User: The target is pyridoxamine 5'-phosphate oxidase from Bacillales: MVNRVDTKLKDDLLKMLKNEQFVTLATVHHETGSPDMNSISWVYAPDEKTIRFAVDRRSRSVENIKQKPEATLNIIGSGSSYAVFGQAEVKVDVIEGPPLKLALIELTVNEVKDIMFYGARVTKSVAYEKTYDEEAAAKLDRQVMTALQTVNDQS

My starting design is a 74-residue minibinder: GVRFSDLMDAAQAYAERQRRIFARLFGAPTMRIAELRRARKKGRDAYEATLRYTDDDGKVKTFDFNIYREQLRQ

The two are predicted to dock like this:
């Protein structure tokens, strides 16, 4: 089988998703039905079947998910390009605490597919940097990642 | 060299660039620099910037950050 298909996150991807990562989110455009896409970074996989992420609450992605829960994440790393398919839910409309206006979304993983084209491998993960004050960025990132990590701890 | 106290204009320009970005990130288009003053933070000279904005509930909020010499290099 050239491209593996799994029903859960394997160890490498799970480890990668314990930290902030450059990820692309695909949703169904609620007006046109076309693929709609955003880049996101605040992601956290608490276990092999679950990925939480934050998006700007003003993003069309929030309404898209409310109308159609099917969503796909693309993650480039661990030697390849992966598509993670699942059902998304807006778990928190606005994350409290940080001044950022973010929704918390939880994806239940249904399928993980290696989508790399034949004859190639990814040799470096995506690198990116914040374009504003590094100290402020680190503080805000910690607040958001903590929210993703702890959203269900009282349940 | 340039004394840290003489970097106020550079600190103001840096703070204004941050203000524009934070205004967008926080959804607070009325955000302004309320204060920019010299301070010492963890034994280092700094300019402390205080941004002031109004949140969605109409409450006045502030957001502070520090600007050090290395952030003011051209």

Where do they meet?

Advisor: The binder's first helix lies against a target loop, with I21, F22 and L25 on the target's Y132, and Y14 and Q18 hydrogen bonding to its D133. Binder F26 covers a nonpolar target patch of P99, L100 and L140, while F63 and F65 reach over from the third strand. Every structure and binding effect here is a computed estimate, and nothing is measured.

User: What's Q18N likely to do to binding?

Advisor: Likely diminish it greatly. Binder Q18 rests against target Y132 and D133 and hydrogen bonds to the latter's backbone. Asparagine keeps the amide but is one carbon shorter, so reach may be a problem in this setting, though the variant has no reliable pose to confirm it. The starting sequence remains the working design.

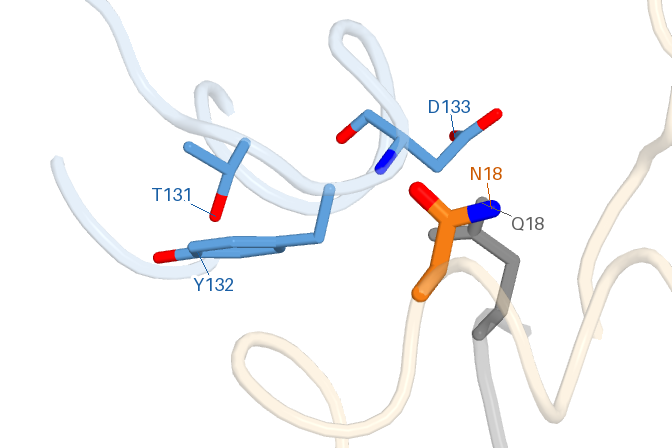
Q18N is overlaid on the earlier pose, with the old side chain gray, the new one orange, and target T131, Y132 and D133 blue. These views use one predicted model apiece and draw its polar contacts as dashes; the text goes by what most predictions agree on, which may be fewer bonds.

User: Good or bad for binding: F22L, L25M and Q71K?

Advisor: Good, by prediction, and this becomes the working design. In the second helix, K71 trades a hydrogen bond to target D133 for a salt bridge with target E134. L22 keeps target Y132 but loses A136, while M25 keeps leucine's partners. The third strand gains contacts with target E135, A136 and K139, and binder R24 loses its backbone bond to target R58. The charge pairing plausibly helps, but no swap is tested alone.

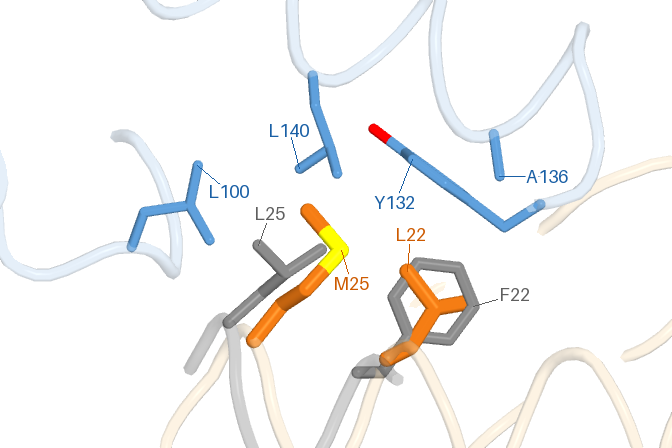
L25M and F22L are shown with target L100, Y132, A136 and L140.

User: I need a binder at least as good as the working design. Does a candidate with M25F, N66E and K71D clear that bar?

Advisor: No, it is predicted to fall far short, with no dependable placement. Binder N66 hydrogen bonds to target E135 and K71 pairs with E134, so acids at both positions probably invite repulsion. A rigid ring may also fit poorly where flexible M25 meets target L100 and Y132.

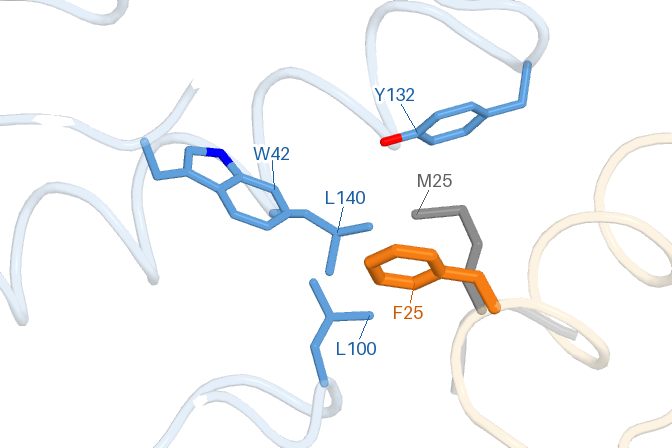
M25F is overlaid on the earlier pose beside target W42, L100, Y132 and L140.

User: Would Q18Y, F63I and Y68R be a step backward?

Advisor: Yes, predicted binding worsens sharply. The swaps remove the amide that bonds to target D133, the ring lying on target A136, K139 and L140, and a tyrosine grazing target E135. The first two losses seem likelier to matter, but the pose is too uncertain to tell.

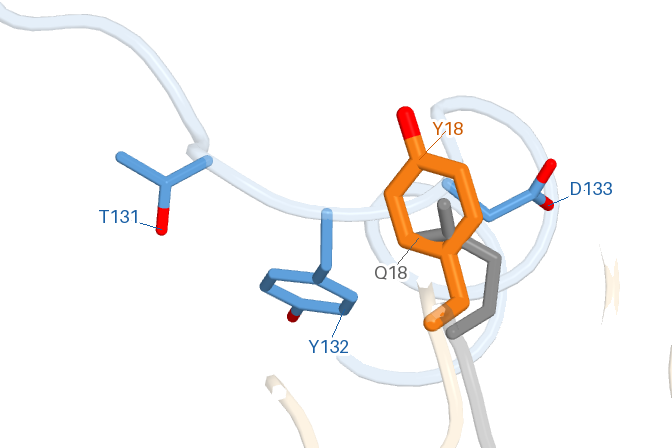
Q18Y is shown with target T131, Y132 and D133.

User: Assess whether R69K is likely to gain or lose affinity.

Advisor: Likely neither; affinity probably holds. This second-helix position stays positive and has no lasting target contact either way. The working design keeps R69.

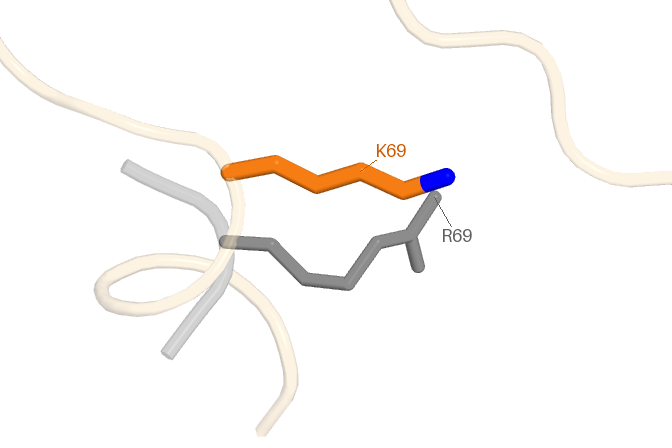
R69K is shown with no target residue close enough to draw.

User: What are Q18N, E48Y and Y53W likely to do together?

Advisor: Likely enhance binding, and all three enter the working design. On the second strand, the larger W53 settles onto target P99, which tyrosine only brushes, while position 48 stays out of contact. N18 keeps the backbone bond to target D133 but leaves Y132. Binder D57 gains a salt bridge to target K101, and Y68 packs against target E135, although M25 and N66 lose their hold on target L100 and E135, respectively. Since Q18N alone fares badly in the starting design, its effect apparently depends on the surrounding sequence.

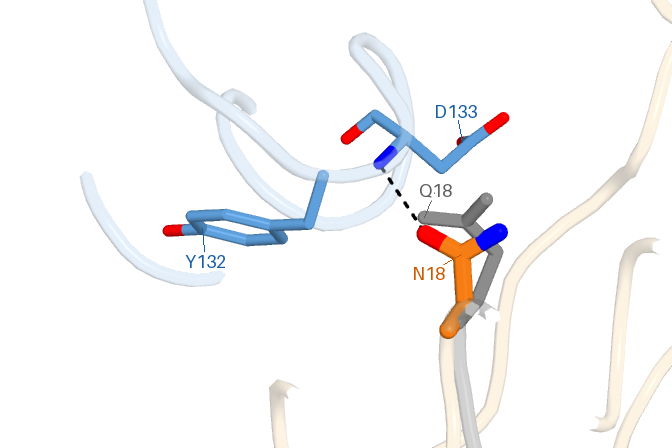
Q18N is shown with target Y132 and D133.

User: Good or bad for binding: N18F, D56Q and D64T?

Advisor: Very bad, as modelled. F18 touches target Y132 and D133, but its ring cannot supply the hydrogen bond. T64 keeps a backbone bond to target K139 while losing the salt bridge, and binder loop residue 56 merely shifts from grazing target K101 to grazing R58. The lost polar contacts may outweigh the added packing, which includes M25 returning to target L100.

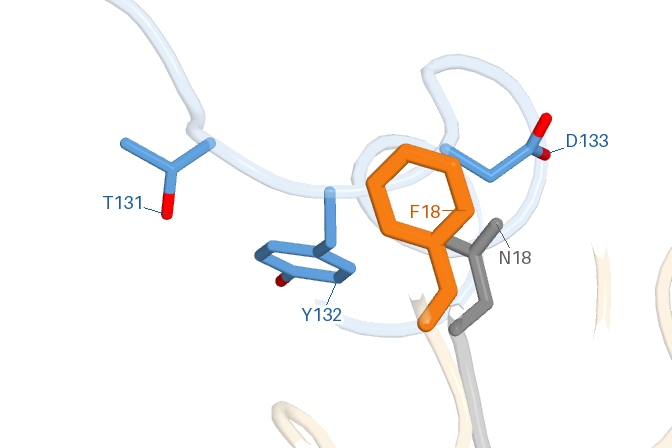
N18F is shown with target T131, Y132 and D133.

User: Does the L7D candidate at least match the working design?

Advisor: Yes, it is predicted to surpass it, so D7 is carried forward. Neither leucine nor aspartate at this first-helix position touches the target consistently, so the contacts don't explain the gain.

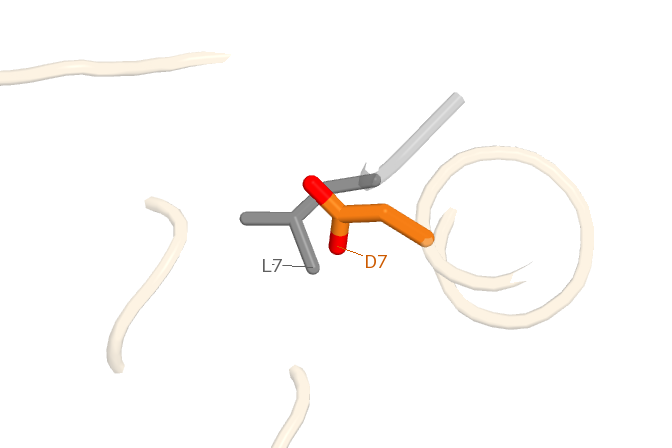
L7D is shown with no target residue within drawing range.

User: Would L22M, F26V and D56F set this binder back?

Advisor: Yes, expected binding drops steeply. Binder F26 spans target P99, L100 and L140, whereas the small valine reaches only P99. Binder D56 and D57, both now paired with target K101, lose those salt bridges, though D55 picks one up. M22 still meets target Y132. Uncovering the nonpolar patch and removing a loop charge are both plausible causes.

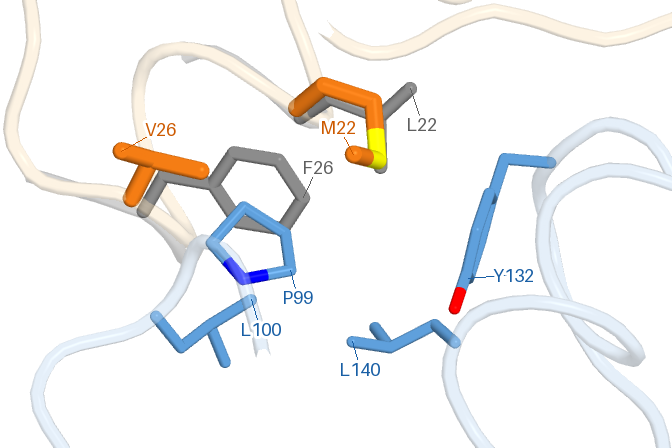
F26V and L22M are shown with target P99, L100, Y132 and L140.

User: Is a candidate with N18Q, F63W and D64E likely to gain or lose affinity?

Advisor: Likely to lose it. Q18 and E64 preserve their predecessors' contacts, and W63 even adds target L140 and a hydrogen bond to Q143. Binder D57 loses its bridge to target K101, which may contribute, but the contacts give no clear explanation.

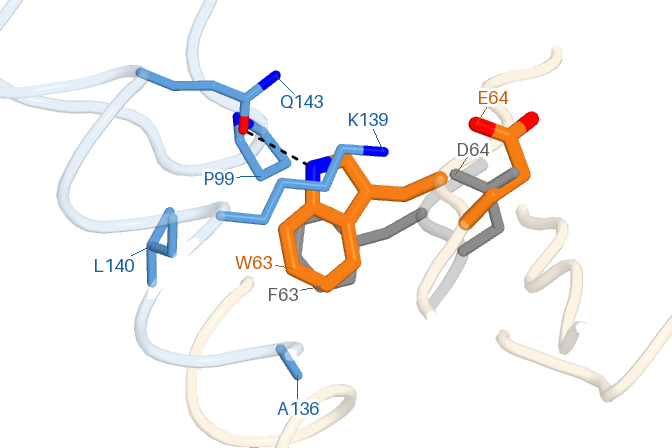
F63W and D64E are shown with target P99, A136, K139, L140 and Q143.

User: What are N18F, F26Y and F65Y likely to do to binding?

Advisor: Likely diminish it severely, and no trustworthy pose emerges. Position 18 again loses the amide that bonds to the target's backbone. The tyrosines add hydroxyls where F26 meets the nonpolar patch and F65 meets target D133 and A136, which could be costly if they are buried without partners.

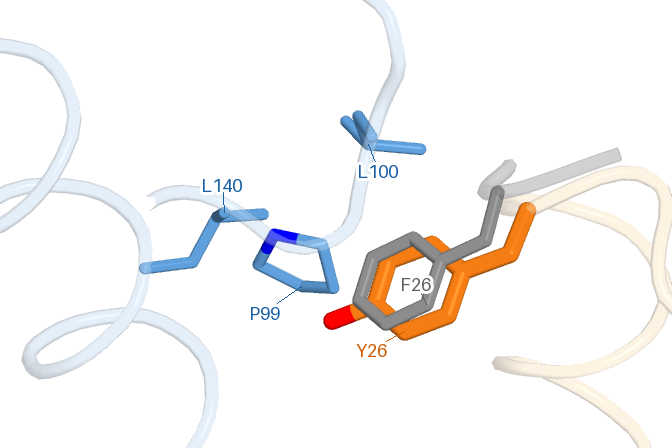
F26Y is shown with target P99, L100 and L140.

User: Good or bad: Y14R, W53L and D56Y?

Advisor: Bad for predicted binding, by a wide margin. R14 replaces a hydrogen bond to target D133 with a salt bridge, but L53 hardly reaches target P99. Y56 gives up its charge pairing to lie against target R58 and K101. Binder D55 pairs with that lysine instead, yet K61 brings a like charge close, and F65 and Y68 lose some packing. The new bridges apparently cannot cover these costs.

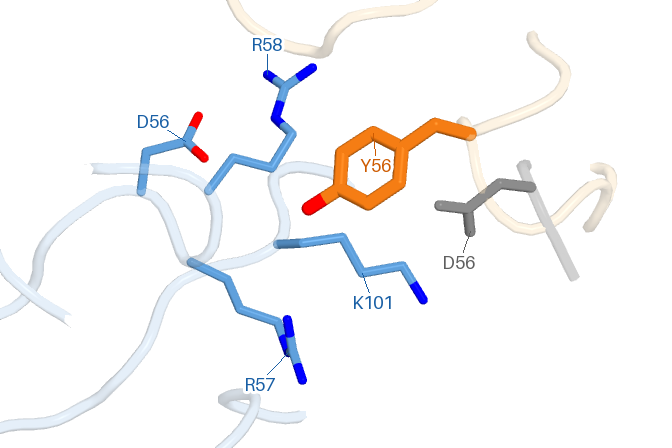
Binder swap D56Y is shown with the target's own D56, R57, R58 and K101.

User: I need to equal the working design or beat it. Do Y14S, D56L and N66G manage that?

Advisor: No, the prediction falls well below it. Serine appears too short to reach target D133, and binder positions 56 and 57 both lose target K101. G66 stays marginal to the interface but may loosen the third strand. New links from binder R17 to target T131 and binder K41 to target E135 seem insufficient to compensate.

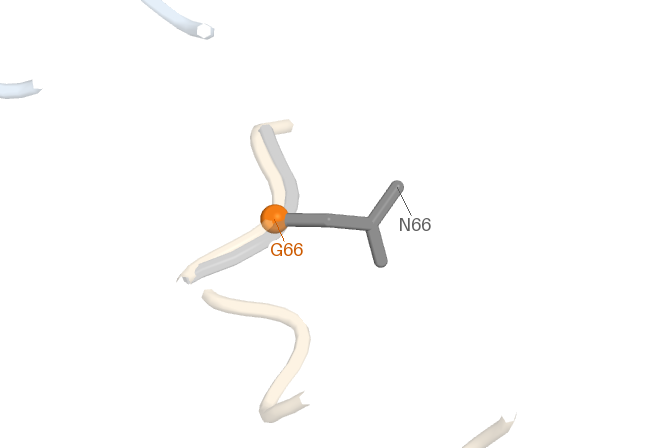
N66G is shown with no target residue near enough to include.

User: Would F26K, F65Y and I67V be a step backward?

Advisor: Yes, a large one in predicted binding. The variant cannot be placed with confidence, but lysine would put a charge against nonpolar target P99, L100 and L140. The hydroxyl at binder position 65 could also interfere, while I67 has only a glancing contact with target D133 to lose.

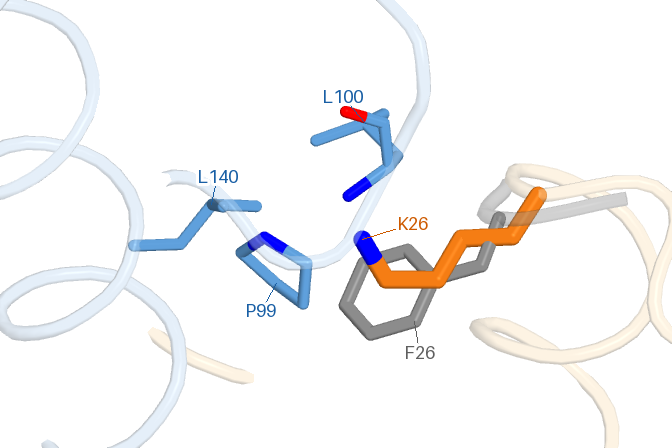
F26K is overlaid on the earlier pose beside target P99, L100 and L140.

User: Assess whether E70D is likely to gain or lose affinity.

Advisor: Likely neither. The swap shortens a second-helix acid that has no stable target contact in either form. The working design keeps E70.

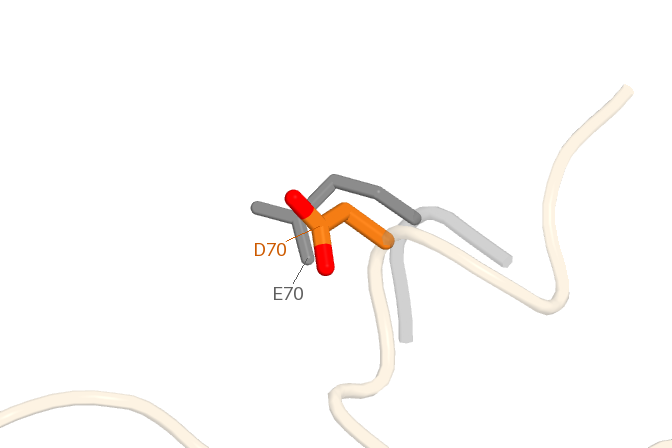
E70D is shown with no target residue close enough to appear.

User: What's I67R likely to do to binding?

Advisor: Likely diminish it. Arginine might seem suited to the acidic target D133 and E134, but it only skims them and forms no salt bridge. Binder D57 loses target K101 and Y68 loses target E135, while M25 regains target L100 and the G27 backbone bonds to target K101. These scattered changes suggest that isoleucine helps position the binder despite scarcely touching the target.

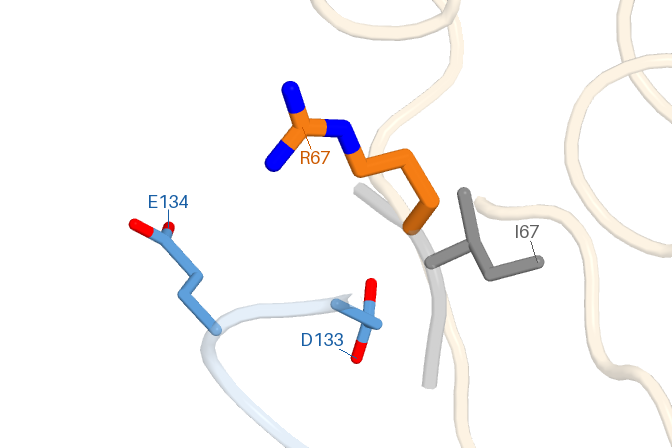
I67R is shown with target D133 and E134.

User: Good or bad for binding: D56E, F65A and K71H?

Advisor: Bad, with a large predicted loss. E56 keeps its charge but loses the bridge to target K101, suggesting that side-chain length matters. A65 retains target A136 but no longer reaches D133. H71, mostly neutral, touches target E134 without a salt bridge. Any of the three could contribute.

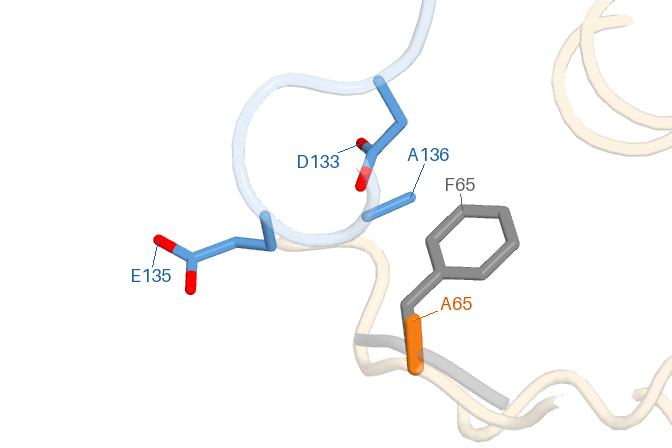
F65A is shown with target D133, E135 and A136.

User: Which design comes out best overall?

Advisor: The working design with L7D, Q18N, F22L, L25M, E48Y, Y53W and Q71K. It is predicted to bind far better than the start, with a confidently modelled interface: GVRFSDDMDAAQAYAERNRRILARMFGAPTMRIAELRRARKKGRDAYYATLRWTDDDGKVKTFDFNIYREKLRQ

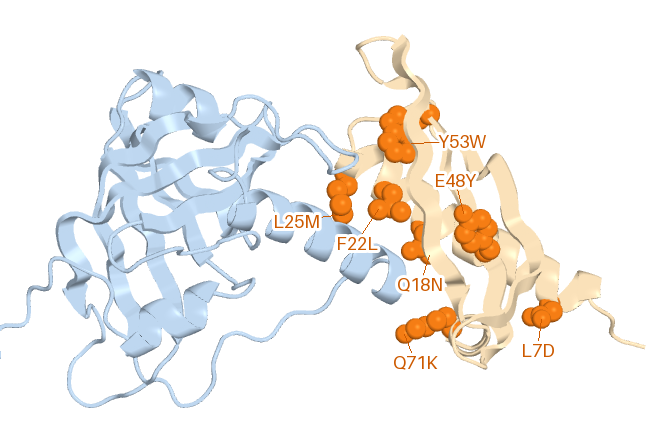
The whole final complex shows the target in pale blue and the binder in pale orange, with side chains that differ from the start as orange spheres.

User: What does this target want from a binder?

Advisor: The predictions favor a nonpolar core edged with matched polar groups. Binder I21, L22 and M25 cover target Y132, and F26 spans target P99, L100 and L140. The binder's aromatic W53, F63 and F65 extend that packing over target P99 and A136. Target D133 is best served by a tyrosine at binder position 14 and an amide at 18, whose preferred length seems to depend on context.

At the edges, the predictions favor binder aspartates at 56 and 57 for target K101, another at 64 for target K139, and lysine at 71 for target E134, with Y68 against target E135. They also prefer binder D7 to leucine and I67 to arginine, despite little direct contact.

They disfavor small or polar replacements for binder F26 and F65, rings at 18, acids facing target E134 and E135, and giving up the salt bridges. Most of those warnings come from combined swaps, so the share of each position remains an inference.